# Designing a minibinder against Alba

The target is Alba, a DNA/RNA-binding protein from archaea of the TACK group.

Target sequence: MSKANKKTEEENVAEQKEAAPSAPQKKSEPNVIYIGKKGVMAYVLSAVLQLSQSPFVVLKSRGRAISKAVDVSQVLINRFGDGKYFVKEVNLGTETLQAPDGTSRNVSTIDIVVSKKA

Starting binder, 82 residues: SSAEEAFEAKAAGMEQVVKYLLDESPAEIRELLKAVPANKREAFRVVADRLVKESKSEKEKETARFMLSLFVQLVKEAEANQ

A model of the two together, with the target as the first chain:
């Protein structure tokens, strides 16, 4: 029998997967740097070291640390990597935090993916 | 070959870091050396030691010696605070 599967249904409607998504990823992925209280340059140098061994790094932060994460990304691409680093993605989100008194607060989040060019 | 590629990548990234540190103040050097992760400490020592032994600049050698001395202290402090 010859090949008989050349007329597969290329109909694009079958991508309706309304099943519940898998549990959200709560742990950091490899190559993730969480932006906290250290100075901008400490995170920049950590990211340079990560990029020496990996094709990308993710700068994750939230709330008031978001501005610092942006600064880290810009210093990284403008002063290191010999022009080969670039911001590939920026993902914005919201995270709900539990206060000690039991109340909830929403805080903005950012993930900045910095990658190496070929 | 894979082990050689991994070390060369660590060394190349660490050379960028060390080159940056050569022009920083002692206080900035201390803060930035704290950011070197444990699995990259050997690469730092190799790169800084090479400067001590091979650099044509006495200023670079002196700064590299300072960085190595400080790094020993910082690693001891990090291990003591675990």
């Amino acid at each position: 029998m010859s090949k008989a599967n050349k007329k597969t249904e290329e109909e694009n409607v079958a991508e309706q997967k309304e099943a519940a998504p898998s549990a959200p990823q709560k742990k950091s992925e490899p190559n993730v740097i969480y932006i906290g209280k250290k100075g901008v340059m400490a995170y920049v140098l950590s990211a340079v070291l990560q990029l020496s061994q990996s094709p990308f790094v993710v700068l994750k932060s939230r709330g008031r640390a978001i501005s610092k994460a942006v600064d880290v990304s810009q210093v990284l691409i403008n002063r290191f990597g010999d022009g080969k680093y670039f911001v590939k993605e920026v993902n914005l989100g919201t995270e709900t935090l539990q206060a000690p008194d039991g109340t909830s607060r929403n805080v903005s989040t950012i993930d900045i993916v910095v990658s190496k060019k070929a | 070959s894979s082990a050689e590629e991994a070390f060369e990548a660590k060394a190349a990234g660490m050379e960028q870091v060390v080159k940056y540190l050569l022009d920083e103040s002692p206080a900035e050097i201390r803060e930035l050396l704290k950011a070197v992760p444990a699995n990259k400490r050997e690469a730092f020592r190799v790169v800084a030691d090479r400067l001590v032994k091979e650099s044509k600049s006495e200023k670079e050698k002196e700064t590299a010696r300072f960085m190595l001395s400080l790094f020993v202290q910082l690693v001891k402090e990090a291990e003591a605070n675990q």

The site is largely helical, combining the target's nonpolar M41, A42, L45, V48, L49 and F80 with S46, S52, Q53, R79, G81 and Y85. All structures and binding effects here are computational predictions, not measurements.

Mutation positions refer to the binder. Each candidate is made from, and compared with, the best design so far, and its mutations carry forward only where stated.

## Candidate 1

Binder G13 grazes target V48, L49 and S52. Following G to S at position 13, how does binding compare with the starting design's?

Prediction: It is worse. No reliable pose emerges, perhaps because even a small side chain crowds this spot.

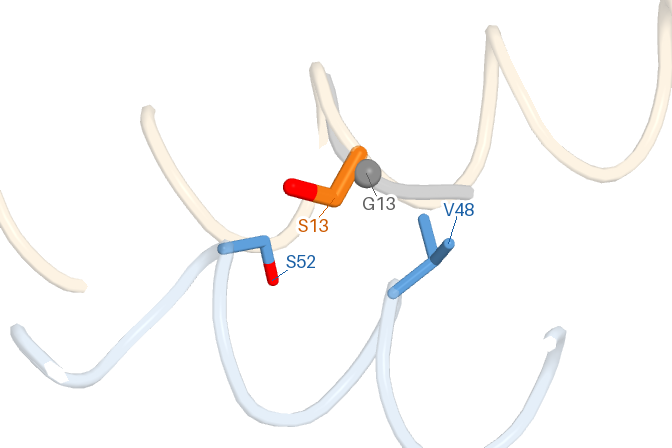
G to S at position 13, overlaid on the earlier pose near target V48 and S52 (old side chain gray, new orange, target blue). Only one of the repeated predictions is pictured each time, with dashes for its possible hydrogen bonds; a bond that most other predictions lack is treated as absent in the text.

## Candidate 2

Binder K10 has no lasting contact, while A35 rests on target A42. Are K to Q at position 10 and A to V at position 35 likely to reinforce the interaction?

Prediction: Yes, greatly, and both carry forward. Q10 brushes target S52 and Q53, V35 adds target L45, and binder V17 gains target V48. Valine plausibly fills a hydrophobic gap, though neither mutation is tested alone.

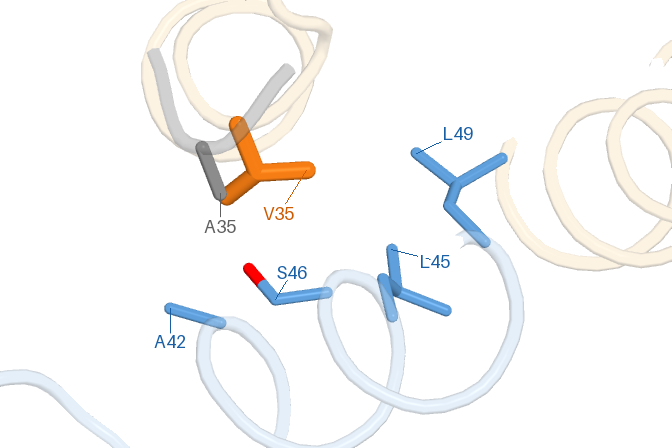
A to V at position 35, with target A42, L45, S46 and L49.

## Candidate 3

Binder Q16 lies against target V48 and hydrogen-bonds to the target's G81 backbone. Is Q to N at position 16 affinity-enhancing, affinity-reducing or affinity-neutral?

Prediction: Strongly affinity-reducing. N16 trades both contacts for target F80, and binder Y20 loses target L45. One carbon shorter, asparagine probably cannot reach the backbone.

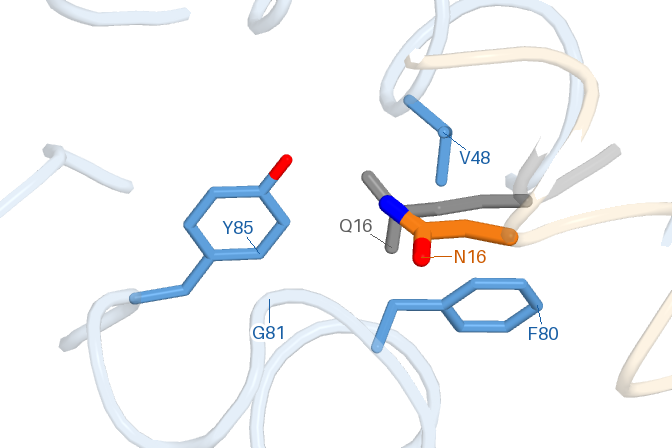
Q to N at position 16, with target V48, F80, G81 and Y85.

## Candidate 4

Binder Q16 meets target V48 and G81; Y20 covers target M41, L45, R79 and F80. Will Alba be bound less tightly after Q to E at position 16 and Y to M at position 20?

Prediction: Yes, far less tightly. E16 adds target F80 and a hydrogen bond to target Y85, but M20 keeps only M41 and F80, and binder L32 loses target A42. The missing ring or the new charge could be responsible.

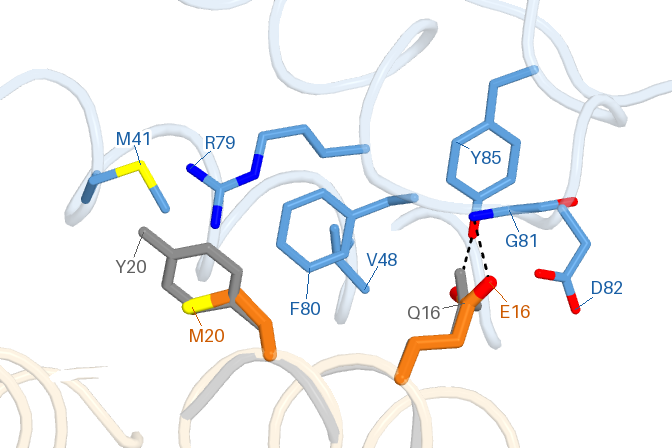
Q to E at position 16 and Y to M at position 20, in the new pose near target M41, V48, F80 and Y85.

## Candidate 5

Binder L21 skims target L45; L32 sits against target M41, A42 and L45. Following L to F at position 21 and L to H at position 32, how does binding compare?

Prediction: It is much worse. The binder shifts, with F21 against L45 and H32 retaining only M41. Added bulk, added polarity or both may disturb this hydrophobic patch.

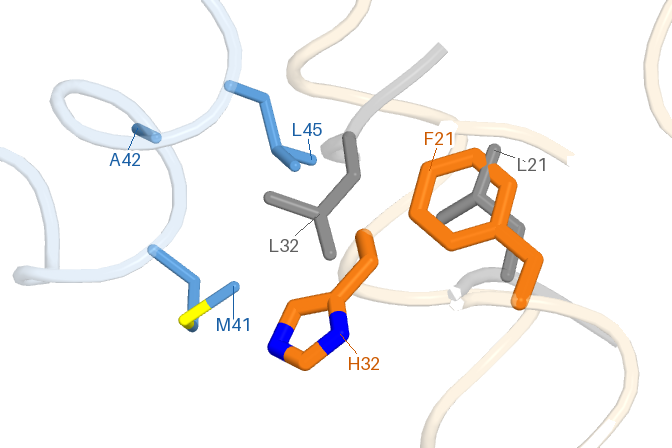
L to F at position 21 and L to H at position 32, with target M41, A42 and L45.

## Candidate 6

Binder Y20 spans target M41, L45, R79 and F80; P37, in a loop, grazes target L49. Are Y to N at position 20 and P to F at position 37 likely to reinforce the interaction?

Prediction: No, they likely undermine it severely. N20 keeps only F80, and F37 finds no stable partner. Binder V35 gains target S46, but binder Q16 and K40 lose target V48 and L49, respectively. Losing tyrosine's breadth or proline's rigidity could explain this.

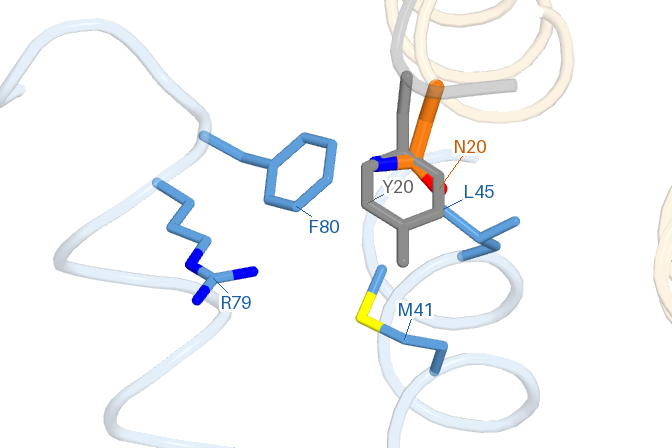
Y to N at position 20, with target M41, L45, R79 and F80.

## Candidate 7

Binder L21 only just reaches target L45. Does L to F at position 21 alone enhance, reduce or preserve affinity?

Prediction: It sharply reduces affinity. F21 presses on L45, while binder L32 loses target A42. The ring may wedge neighbouring contacts apart, and could by itself account for candidate 5.

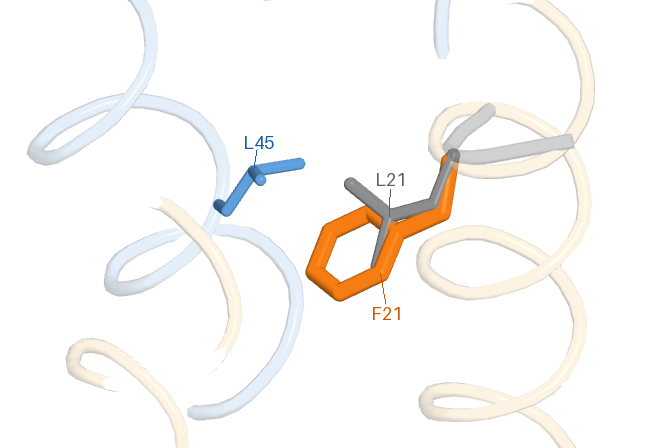
L to F at position 21, in the new pose beside target L45.

## Candidate 8

Binder Q10 lightly touches target S52 and Q53, as L21 does target L45. Will Alba be bound less tightly after Q to M at position 10 and L to Q at position 21?

Prediction: Yes, far less tightly. The binder cannot be placed reliably, so contacts cannot tell the two effects apart.

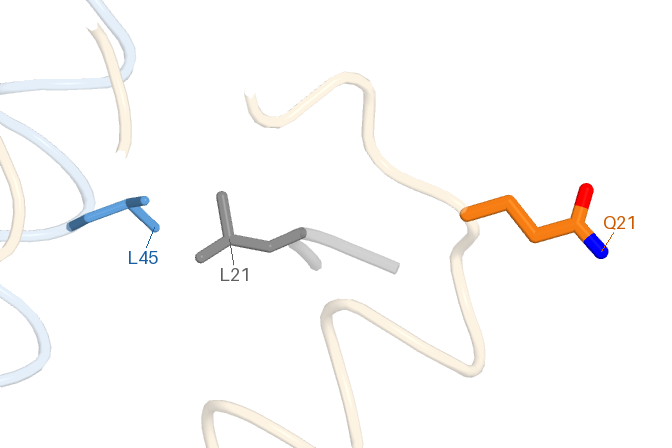
L to Q at position 21, overlaid on the earlier pose beside target L45.

## Candidate 9

Binder L21 again starts in faint contact with target L45. Following L to Q at position 21 alone, how does binding compare?

Prediction: It is much worse, with no dependable pose, so this mutation suffices to explain candidate 8. Since phenylalanine also fares badly, leucine's shape and hydrophobicity may both support the binder's own helix packing.

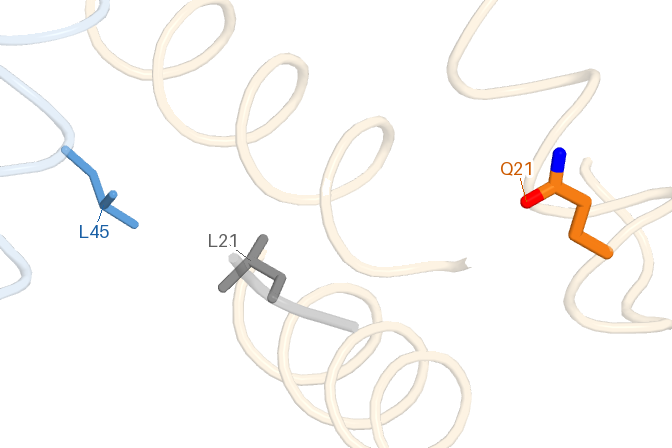
L to Q at position 21 alone, overlaid on the earlier pose beside target L45.

## Candidate 10

Binder Y20 covers target M41, L45, R79 and F80, and its neighbour L21 skims L45. Are Y to I at position 20 and L to F at position 21 likely to reinforce the interaction?

Prediction: No, they likely undermine it badly. The pose is uncertain. F21 is already damaging alone, so isoleucine's share is unknown.

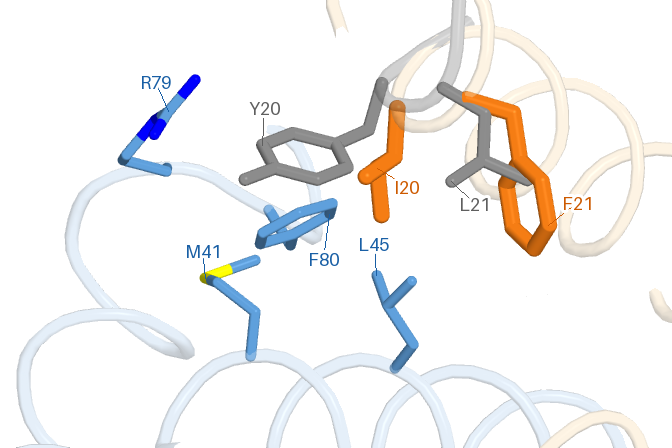
Y to I at position 20 and L to F at position 21, overlaid on the earlier pose near target M41, L45, R79 and F80.

## Candidate 11

Binder A9 brushes target S52, and Q10 brushes target S52 and Q53. Are A to R at position 9 and Q to D at position 10 together affinity-enhancing, affinity-reducing or affinity-neutral?

Prediction: Affinity-reducing. R9 makes a backbone hydrogen bond with S52 and leans on Q53, to which D10 hydrogen-bonds. However, binder V17, Y20 and L32 lose target L49, L45 and A42, respectively. The polar gains apparently cannot repay the lost hydrophobic packing.

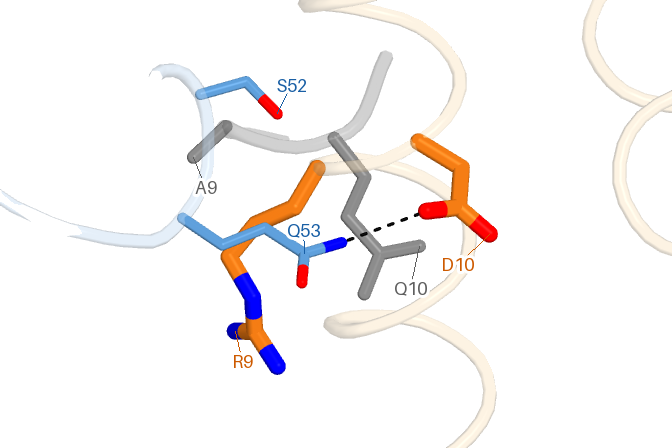
A to R at position 9 and Q to D at position 10, with target S52 and Q53.

## Candidate 12

Binder L32 nestles against target M41, A42 and L45. Will Alba be bound less tightly after L to Q at position 32?

Prediction: Yes, much less tightly. Q32 loses M41, and its amide is probably costly to bury against the remaining nonpolar partners.

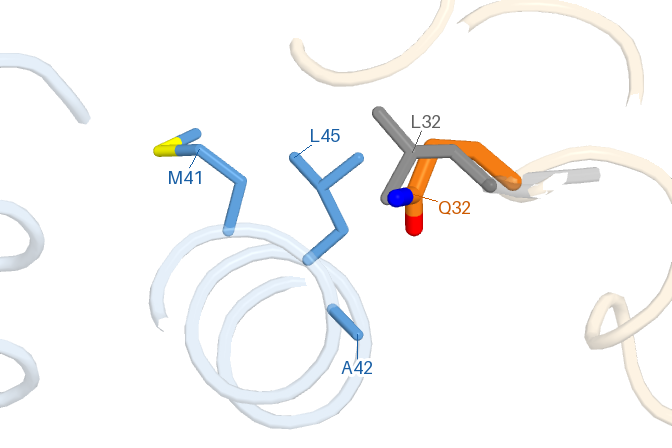
L to Q at position 32, with target M41, A42 and L45.

## Candidate 13

Binder A9 and G13 graze target S52, and G13 also skims target V48 and L49. Following A to S at position 9 and G to D at position 13, how does binding compare?

Prediction: It is far worse, with no trustworthy pose. Crowding and charge at position 13 would fit candidate 1, though S9 may contribute.

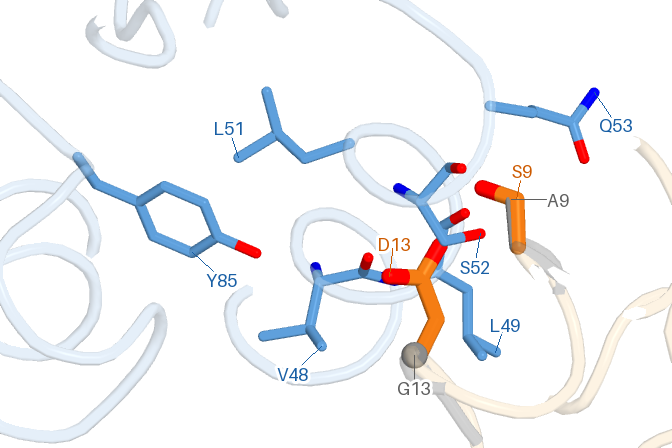
A to S at position 9 and G to D at position 13, overlaid on the earlier pose near target V48, L49 and S52.

## Candidate 14

Binder D49, in the third helix, has no persistent target contact. Is D to N at position 49 likely to reinforce the interaction?

Prediction: Yes, and the mutation carries forward. N49 has no persistent contact either, so contacts do not explain the gain.

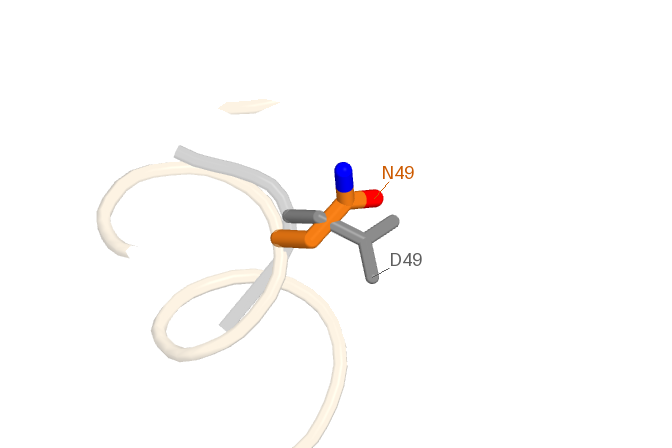
D to N at position 49, with no target residue near enough to draw.

## Candidate 15

Binder K40 lies along target L49 and Q53, hydrogen-bonding to the latter. Is K to F at position 40 affinity-enhancing, affinity-reducing or affinity-neutral?

Prediction: Affinity-enhancing, making this the best design so far. F40 rests on both residues, and binder N39 now hydrogen-bonds to Q53. A nonpolar side chain probably suits L49 better than a charged one.

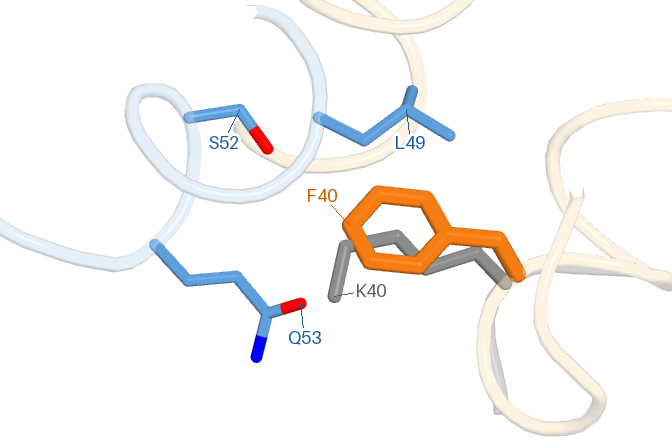
K to F at position 40, with target L49, S52 and Q53.

## Candidate 16

Binder F40 contacts target L49 and Q53. Will Alba be bound less tightly after F to M at position 40?

Prediction: No, about equally tightly, and F40 stays. M40 keeps both contacts, suggesting that hydrophobicity matters more here than aromaticity.

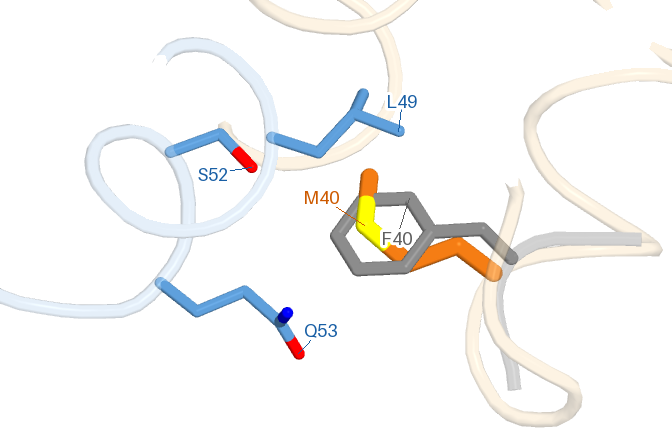
F to M at position 40, with target L49, S52 and Q53.

## Candidate 17

Binder F40 still faces target L49 and Q53. Following F to W at position 40, how does binding compare?

Prediction: It is worse. W40 keeps both partners and binder A9 gains a backbone hydrogen bond with target S52, but binder N39 loses its bond to Q53. The larger ring may be too bulky.

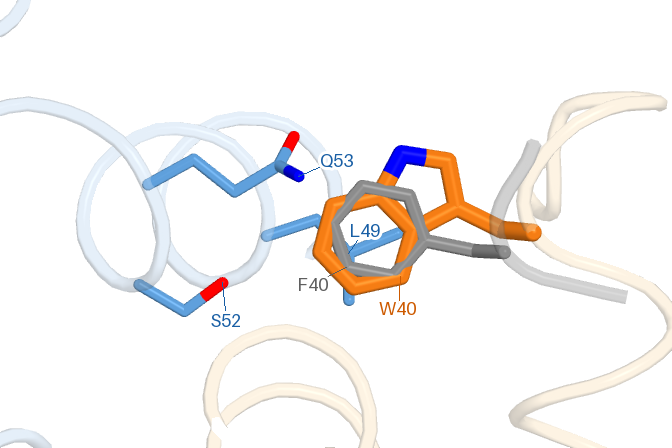
F to W at position 40, with target L49, S52 and Q53.

## Candidate 18

Binder Y20 lies across target M41, L45, R79 and F80. Is Y to D at position 20 likely to reinforce the interaction?

Prediction: No, it is likely much undermined. D20 touches only target A42, and binder Q16 and N39 lose hydrogen bonds to target Y85 and Q53, respectively. A short, charged group presumably cannot replace the ring on this mostly nonpolar surface.

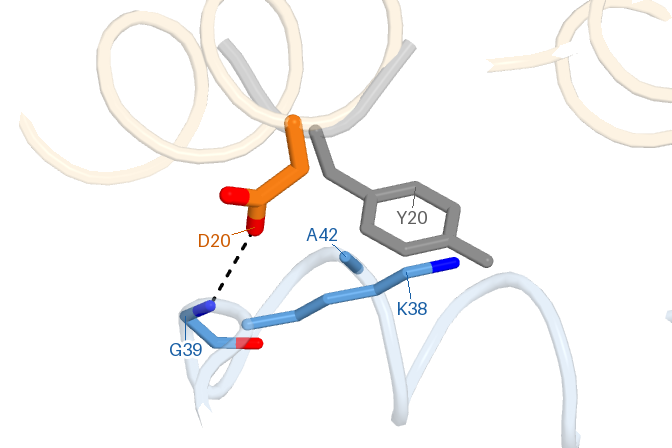
Y to D at position 20, in the new pose near target K38, G39 and A42.

## Candidate 19

Binder A9 scarcely meets target S52. Does A to E at position 9 enhance, reduce or preserve affinity?

Prediction: It roughly preserves affinity, and A9 stays. E9 touches S52 just as lightly, its charge probably remaining in solvent.

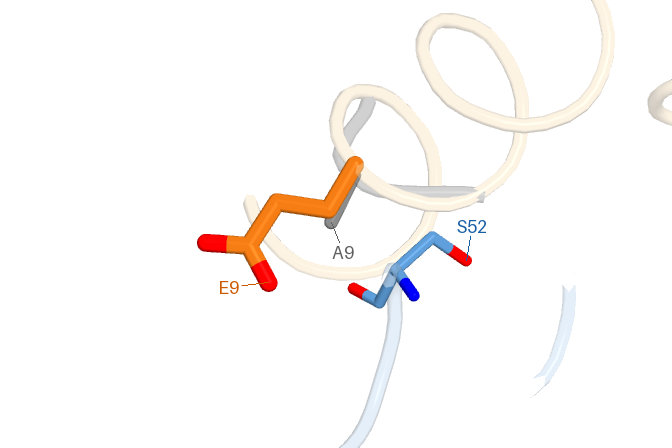
A to E at position 9, with target S52.

## What Alba wants from a binder

The best design overall is candidate 15, carrying Q10, V35, F40 and N49. Its interface is confidently modelled, and it is predicted to bind far better than the starting design.

Final sequence: SSAEEAFEAQAAGMEQVVKYLLDESPAEIRELLKVVPANFREAFRVVANRLVKESKSEKEKETARFMLSLFVQLVKEAEANQ

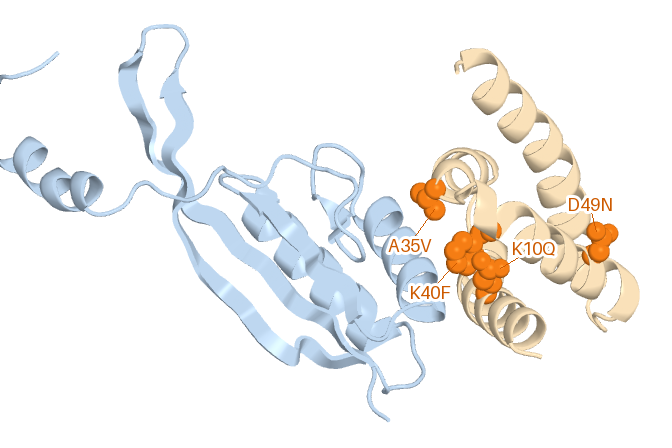
The final complex, with the target pale blue, the binder pale orange and side chains that differ from the start as orange spheres.

The predictions favor close hydrophobic cover of target M41, A42, L45, V48, L49 and F80. The binder supplies it through M14, V17 and the broad ring of Y20 in its first helix, aliphatic L32 and V35 in its second, and phenylalanine or methionine at position 40 in its third. Binder Q16 adds hydrogen bonds to target G81 and Y85, and binder N39 adds one to target Q53. Glycine at position 13, leucine at 21 and asparagine at 49 are also favored despite little or no direct contact.

The predictions disfavor adding a side chain at binder position 13, shortening Q16, removing the ring at 20, placing polar groups at 21 or 32, oversizing 21 or 40, and gaining peripheral hydrogen bonds at the expense of central packing.